Designing an antibody Fv against heat shock protein HslJ

Target, HslJ from Taibaiella: MRYLLVLSLFALASCSATRQTGKSADTAAKASLKGTVWTLSRIPGTEMEKTRKPVTILLSDTSARYGGYGGCNGYGGDYVLNGDSLKLGEVLATMMACKPGSHTENNFFKALRETNMYQISGDKLLLKNGNTTLAELTRSKKD

Starting Fv: VH: QVQLQQSGAELVKPGASVKLSCKASGYFAEIFDMYWVKQRPGQGLEWIGEIDPYYGDTNFNEKFKSKATLTVDKSSSTAYMQLSSLTSEDSAVYYCTRESQIFYWGQGTLVTVSA VL: DIQMTQSPASLSVSVGETVTITCRASENIDGNLAWYQQKQGKSPQLLVYAATNLVDGVPSRFSGSGSGTQYSLKINSLQSEDFGSYYCQHATEDYMTFGGGTKLEIK

In silico complex, binder last:
């Protein structure tokens, strides 16, 4: 694996070149890509069944690892970040049996595998492939 | 990199209660469910229940609903299991385990119920 | 809930032999089965998930197989470090269940 520790998205908060948005810069300290728990809001073109708890992703700000709850199983992997380019690599998950007819986890994992870019606007995170939005997430409420 | 540190061994009398702790470390401690598993000496593994650290919601094996109470302290990333009305049947090692990419297991807590 | 019946309960074998441990589910579990190894005094360690997939770092002498209600863990060319107990596990969003375990003793 070419392990490039890409520090560029948080240039507003920590280091390196990032693609800027005016709104993201103003809220960067609270809505940074890394270190924020994001809750899945929508997968375009699909309907999401209600899951037991929110579907989430967290990208660690101390390592190149991510993880979360996929709708049924816990999951994680390694990420590569370079500017607006984000690759989430192989998604590894536990293998608990999901409820019959559920599809949110599979759709979400597919979105993660296909992600090559991201965009943050305020508290909203878009996972993208080129200009196509694969998943929309909202910054999770902290306790 | 996820580590689960469980509280030390307990020696308790029949009829008493005991509260076991499981402290999670690592960058995902506040996200993943905590599961509790019982293993009597020389016996197999038995699921007790689970707790969601974000909402505090629980789900129990019916056998343990009246025996075990699960709680979480979000600020310390520590899950707790209280076992009530102890009998010799409750003498066991109790594991906490956390689901992320795989199940990560604590080292276990031995509870001995002795008159 | 689905019951897991694991056999044998114990097995005494020599290094280099081939061992097969079986797990039967009371209903079709569609391959949602894991295998764990537990060495004495230690926590369970995952070997196989989704019936057939080896966890990274598990020796290739371990293999999982099966479908429907019948599943097996096979250990080829048993090594001295393989002794301990083995458990199958089935889990859903609603519950988790384990087989009764197999104690593997090395002569």
């Amino acid at each position: 694996m070419r392990y490039l520790l890409v520090l560029s998205l948080f240039a507003l908060a920590s280091c390196s070149a990032t693609r800027q948005t005016g709104k993201s810069a103003d809220t960067a300290a609270k809505a940074s890509l890394k270190g924020t728990v994001w809750t899945l809001s929508r997968i375009p073109g699909t309907e999401m069944e209600k899951t037991r708890k929110p579907v989430t992703i967290l990208l660690s700000d101390t390592s190149a690892r991510y993880g979360g709850y996929g709708g049924c199983n816990g999951y994680g992997g390694d990420y590569v970040l370079n500017g607006d380019s984000l690759k989430l690599g192989e998604v590894l998950a536990t293998m608990m049996a999901c409820k019959p007819g559920s599809h949110t986890e599979n759709n979400f994992f597919k979105a993660l595998r296909e992600t090559n870019m991201y965009q943050i606007s305020g508290d909203k995170l878009l996972l993208k492939n080129g200009n196509t939005t694969l998943a929309e997430l909202t910054r999770s409420k902290k306790d | 990199q996820v580590q689960l540190q469980q509280s030390g061994a307990e020696l308790v009398k029949p009829g008493a209660s005991v509260k076991l702790s499981c402290k999670a470390s690592g960058y995902f401690a506040e996200i993943f469910d905590m599961y509790w598993v019982k293993q009597r000496p020389g016996q197999g593994l038995e699921w007790i229940g689970e707790i969601d650290p974000y909402y505090g919601d629980t789900n129990f094996n019916e056998k343990f609903k009246s025996k075990a109470t699960l709680t979480v302290d979000k600020s310390s990333s520590t899950a707790y299991m209280q076992l009530s009305s102890l009998t010799s049947e409750d003498s066991a090692v109790y594991y906490c385990t956390r689901e992320s990419q795989i199940f990560y297991w604590g080292q276990g807590t031995l509870v001995t119920v002795s008159a | 809930d689905i019951q897991m019946t694991q056999s044998p309960a114990s097995l005494s074998v020599s290094v280099g032999e081939t061992v097969t441990i079986t797990c039967r589910a009371s209903e079709n579990i569609d391959g949602n089965l894991a295998w764990y190894q537990q060495k004495q005094g230690k926590s369970p360690q995952l070997l196989v998930y989704a019936a057939t997939n080896l966890v990274d770092g598990v020796p290739s002498r371990f293999s999982g197989s099966g479908s429907g209600t019948q599943y097996s863990l096979k250990i080829n060319s048993l090594q001295s470090e393989d002794f301990g107990s083995y458990y199958c596990q089935h889990a859903t969003e609603d519950y988790m269940t384990f087989g009764g375990g197999t104690k593997l003793e090395i002569k």

All structures and binding effects described here came from computation, not from measurement.

Round 1. The change L:D94N left predicted binding essentially unchanged relative to the starting Fv, which remained the working design. (H: and L: mark the binder's heavy and light chains, target residues carry no prefix, and each chain is numbered sequentially.) In CDR-L3, L:Asp94 had only grazed Lys99, and the asparagine made no lasting contact with the target. The negative charge apparently contributed little at this stage.

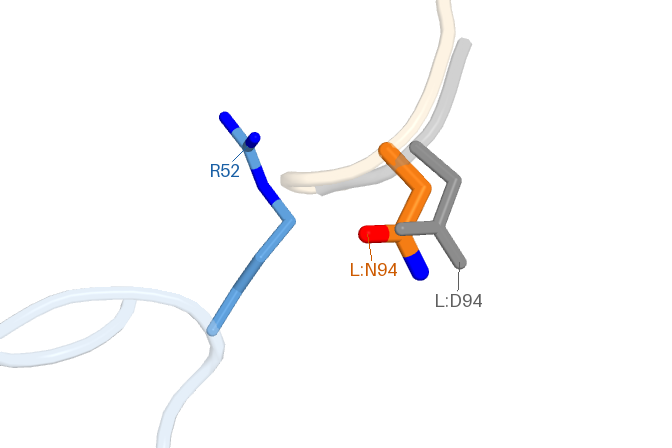
L:D94N near Arg52, with the old binder laid onto the new pose, the old side chain in gray, the new one in orange and the target in blue. The close-ups each come from a single predicted structure, whose polar contacts are dashed; some don't hold up in repeat predictions, and the text doesn't count them.

Round 2. Predicted binding by the variant carrying H:S100K and L:T92A resembled that of the working design, and neither change was kept. In CDR-H3, H:Ser100 had shared a main-chain hydrogen bond with Tyr75, whereas the lysine lay against Met96. In CDR-L3, threonine and alanine alike only brushed the target. Contacts elsewhere were both gained and lost, so the effects may have been small or may have cancelled.

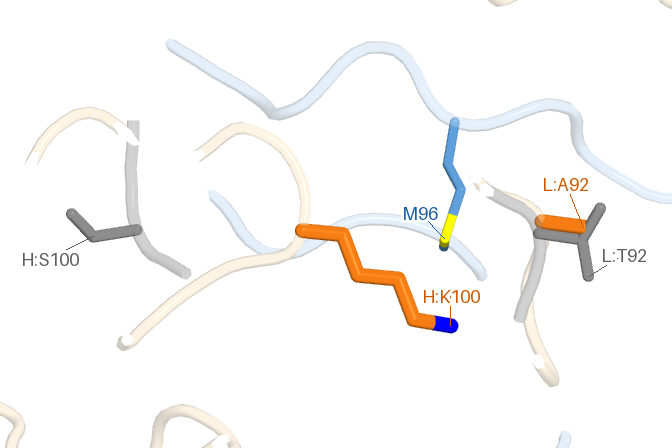
H:S100K and L:T92A with Met96, the old binder superimposed on the new pose.

Round 3. Under H:S100N, the computed affinity hardly moved, and the serine stayed. The asparagine gave up the main-chain bond to Tyr75 and found no stable partner, while L:Glu93 gained a salt bridge to Lys99. Together with round 2, this suggested that the bond from H:Ser100 was dispensable or easily offset.

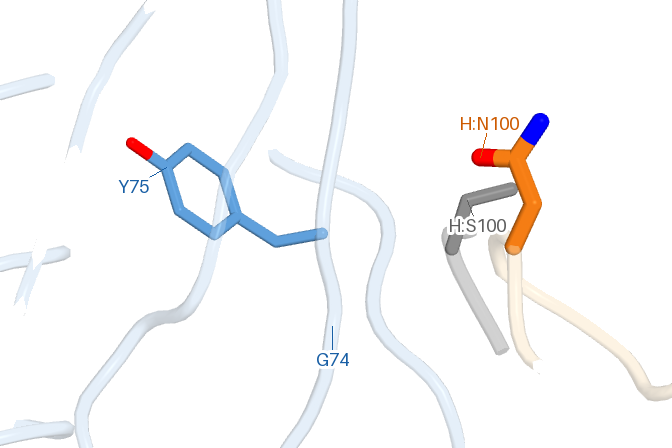
H:S100N beside Gly74 and Tyr75.

Round 4. For H:F32Y, predicted affinity improved, and the change entered the working design. In CDR-H1, H:Phe32 had rested on Gly67, Gly68 and Gly74, strand residues whose lack of side chains leaves the backbone accessible to a flat ring. Tyrosine still covered Gly67 and Gly68 and added a hydrogen bond to the Tyr75 backbone. That bond, presumably through the new hydroxyl, was the likely source of the gain, even though hydrogen bonds from H:Gln101 and L:Glu93 were lost.

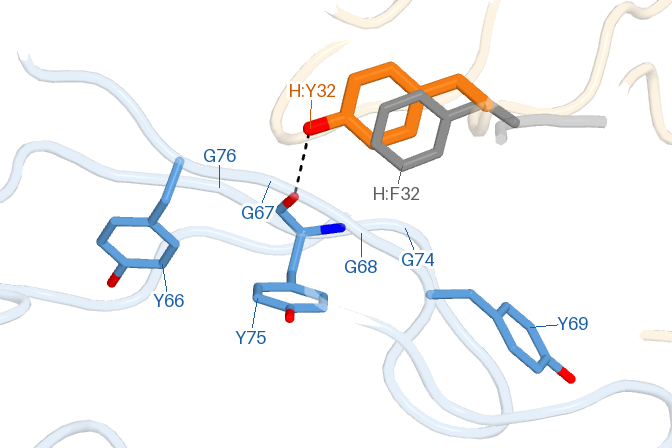
H:F32Y with Gly67, Gly68, Gly74, Tyr75 and their neighbours.

Round 5. The change L:N32K improved modelled binding relative to the working design and was carried forward. In CDR-L1, L:Asn32 had touched Ala97, and the lysine reached Met95 as well. It formed no salt bridge, so its long aliphatic stem probably mattered more than its charge on this nonpolar stretch of loop. Main-chain hydrogen bonds also formed from H:Gln101 to Thr94 and from L:Glu93 to Ala97, and may have contributed.

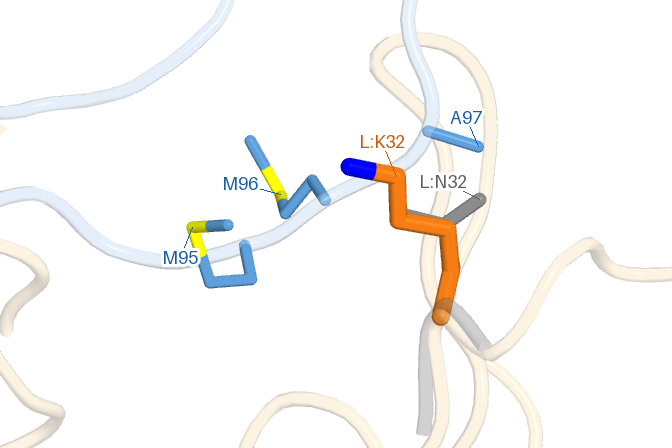
L:N32K alongside Met95, Met96 and Ala97.

Round 6. Predicted binding by the H:I31H variant trailed far behind that of the working design, and the change was dropped. H:Ile31, in CDR-H1, had fitted against Leu58 and Gly67; histidine left both and touched only Val37. Packing of H:Tyr54 against Val37 and of H:Glu99 against Gly74 also disappeared. A polar, planar ring seemed a poor substitute for a branched aliphatic group beside the leucine.

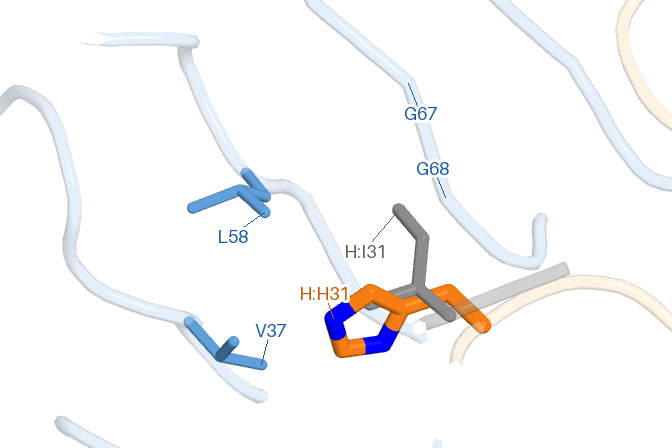
H:I31H among Val37, Leu58, Gly67 and Gly68.

Round 7. Under H:E99S, the expected affinity stayed about level, and the glutamate was retained. In CDR-H3, H:Glu99 had lain against Gly74, Thr94 and Met96, with hydrogen bonds to Thr94 and the Gly74 backbone. Serine preserved only the bond to Thr94. The contacts alone did not explain why losing so much cost so little, although no longer having to bury a charge may have compensated.

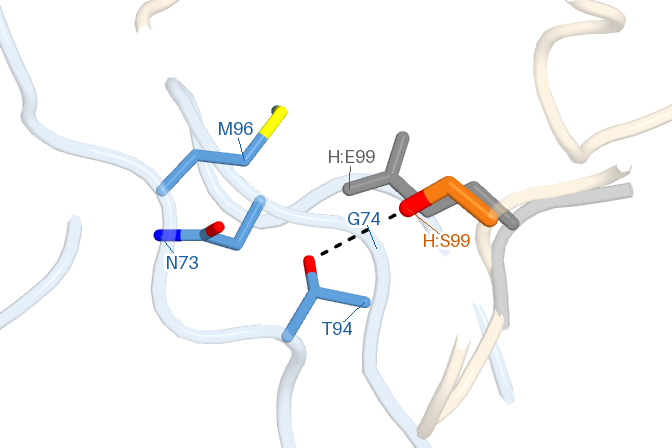
H:E99S with Asn73, Gly74, Thr94 and Met96.

Round 8. For H:E99R, predicted affinity was compromised, so the glutamate again stayed. Arginine contacted Asn73, Thr94 and Met96 and bonded to the backbone of Cys72 in place of Gly74, but it brought a positive charge close to Arg52. It also lacked the hydrogen bond to Thr94 that glutamate and serine shared. Since neutral serine had been tolerated, repulsion, bulk or that missing bond was a likelier cause than loss of the negative charge.

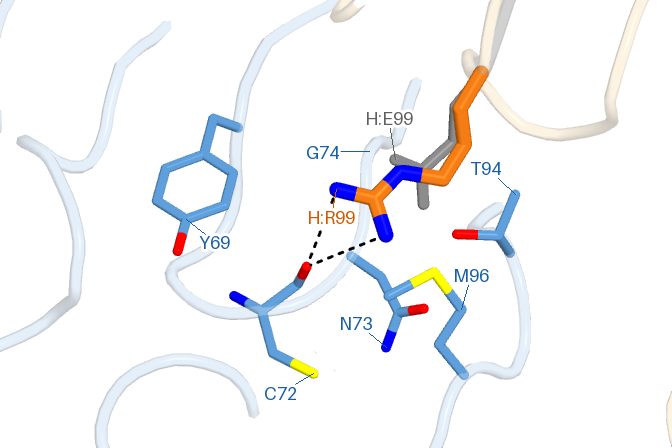
H:E99R with Cys72, Asn73, Gly74, Thr94 and Met96.

Round 9. The change L:T92F weakened computed binding relative to the working design and was discarded. L:Thr92 by then rested on Ala97, and phenylalanine extended the contact to Cys98 and Lys99. The added contacts did not account for the decline. Perhaps a bulky ring fitted awkwardly against this loop, where the small alanine of round 2 had been accommodated.

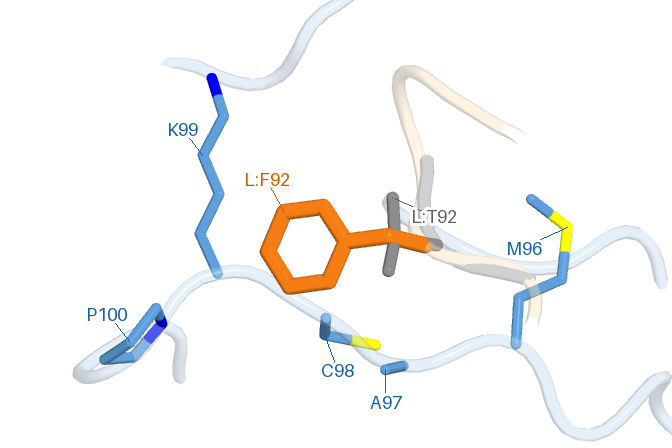
L:T92F beside the target segment from Met96 to Pro100.

Round 10. Modelled binding by the H:I31F variant fell far short of that of the working design, and isoleucine was kept. Phenylalanine touched Leu58 and Val37 but not Gly67, and H:Tyr32 lost contact with Gly68. H:Tyr54 and H:Glu99 suffered the same losses as with histidine. Because a nonpolar ring had also fared badly, shape seemed more important than hydrophobicity alone, with either ring probably disturbing its neighbours.

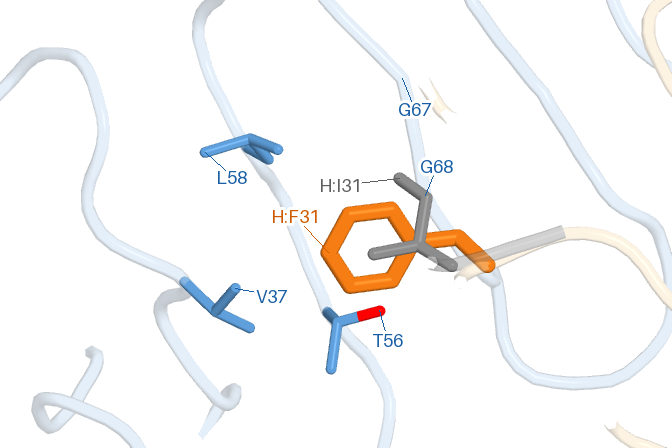
H:I31F among Val37, Thr56, Leu58, Gly67 and Gly68.

Round 11. Under H:Y32F, the predicted affinity moved downward, and tyrosine remained. This reversal of round 4 kept the ring on Gly67 and Gly68 and restored contact with Gly74, but removed the hydrogen bond to the Tyr75 backbone. Seeing the same preference with L:Lys32 present strengthened the inference that the hydroxyl mattered.

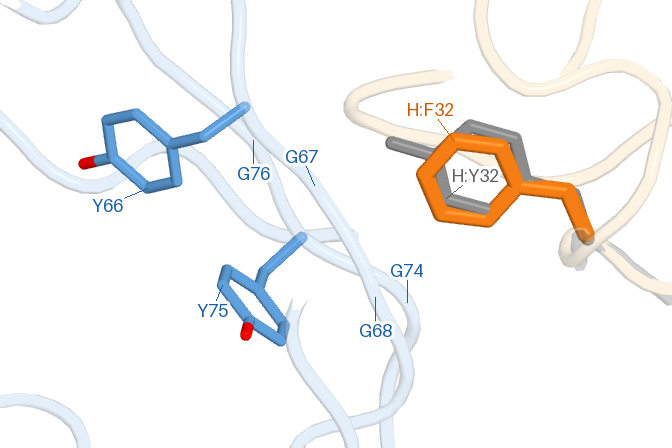
H:Y32F with Gly67, Gly68, Gly74, Tyr75 and adjacent residues.

Round 12. For H:Y54F, computed affinity was practically unaltered, and the change was not adopted. In CDR-H2, H:Tyr54 had leaned on Val37 and Ser140; phenylalanine did the same and also reached Lys142. Unlike at H:Tyr32, the ring appeared sufficient here, as the tyrosine made no hydrogen bond to the target in the working design.

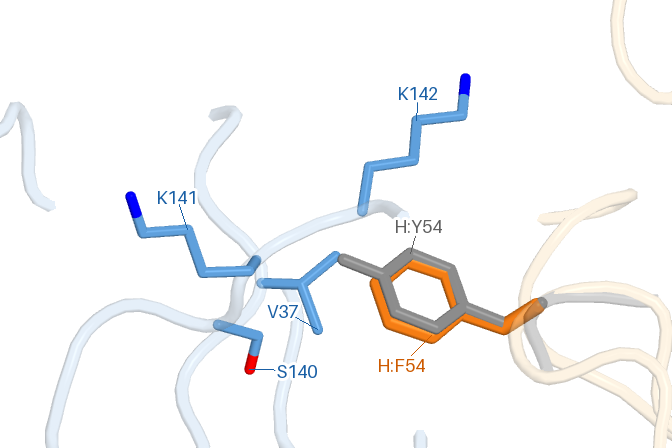
H:Y54F near Val37, Ser140, Lys141 and Lys142.

Round 13. The paired changes H:F28N and H:Y55F improved predicted binding relative to the working design, and both were kept. In CDR-H1, H:Phe28 had spread across Leu58, Ser60, Arg65, Tyr66 and Gly67, whereas asparagine touched only Leu58 but hydrogen-bonded to its backbone. In CDR-H2, H:Phe55 retained the tyrosine's contact with Pro54 and added Thr56. Nearby, H:Glu30 settled against Leu58, and H:Ile31 exchanged Gly67 for Val37. The backbone bond, the new packing or both could have helped, but neither change was tested alone.

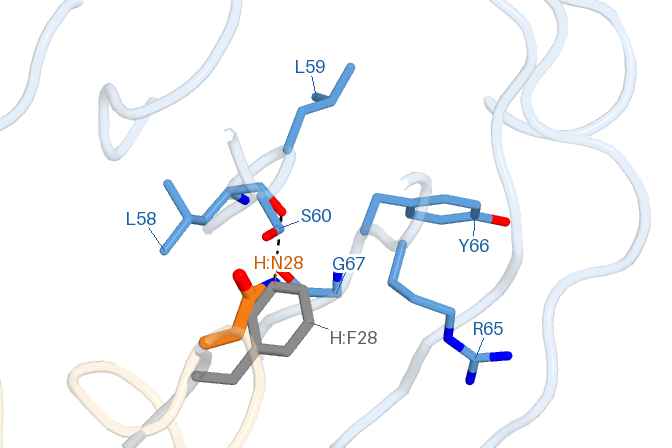
H:F28N with Leu58, Ser60, Arg65, Tyr66 and Gly67.

Round 14. Expected binding by the variant with L:V55A and L:T92D was similar to that of the working design, which stayed as it was. In CDR-L2, neither valine nor alanine engaged the target steadily. In CDR-L3, aspartate met Ala97 much as threonine had, consistent with a position that accepted small side chains. New contacts from H:Tyr32 and L:Glu93 brought no evident benefit.

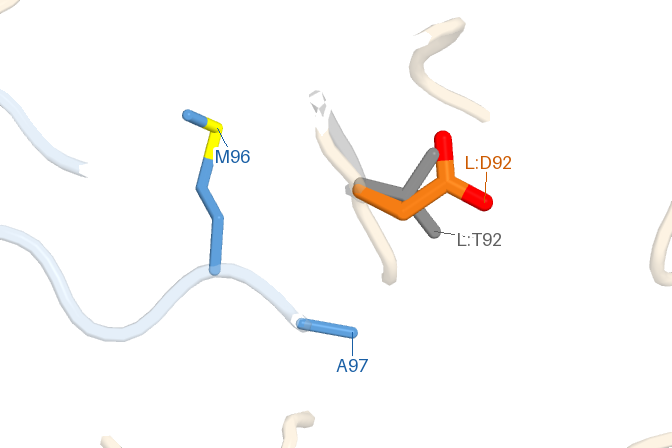
L:T92D beside Met96 and Ala97.

The best design was that of round 13, which combined H:F28N, H:F32Y, H:Y55F and L:N32K. It was predicted to bind far better than the starting Fv, and its interface was modelled with confidence.

Final Fv: VH: QVQLQQSGAELVKPGASVKLSCKASGYNAEIYDMYWVKQRPGQGLEWIGEIDPYFGDTNFNEKFKSKATLTVDKSSSTAYMQLSSLTSEDSAVYYCTRESQIFYWGQGTLVTVSA VL: DIQMTQSPASLSVSVGETVTITCRASENIDGKLAWYQQKQGKSPQLLVYAATNLVDGVPSRFSGSGSGTQYSLKINSLQSEDFGSYYCQHATEDYMTFGGGTKLEIK

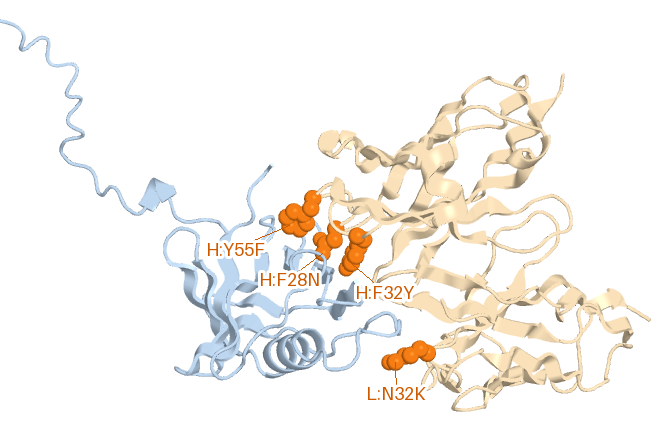
The whole final complex, with the target in pale blue, the binder in pale orange and the side chains that differ from the start as orange spheres.

On the strands of HslJ, the predictions favored tyrosine at H:32, covering Gly67 and Gly68 while bonding to the Tyr75 backbone, and branched, aliphatic isoleucine at H:31 against Leu58. Asparagine at H:28 and phenylalanine at H:55 were favored as a pair. Along the loop from Thr94 to Lys99, they favored lysine at L:32, although only its Ala97 contact persisted in the final model. That loop was also held by packing from H:Phe103 and by main-chain bonds from H:Gln101, L:Ala91 and L:Glu93.

Acidic side chains faced the target's basic residues. H:Asp33, H:Glu50 and H:Asp52 formed salt bridges with the Arg52 and Lys53 patch, but were never varied. L:Glu93 and L:Asp94 paired with Lys99 in the final model, though the aspartate had earlier seemed dispensable. The predictions tolerated the substitutions tried at H:54 and H:100, and serine at H:99. They argued against rings at H:31, loss of the hydroxyl at H:32, a bulky aromatic at L:92 and arginine at H:99, close to Arg52.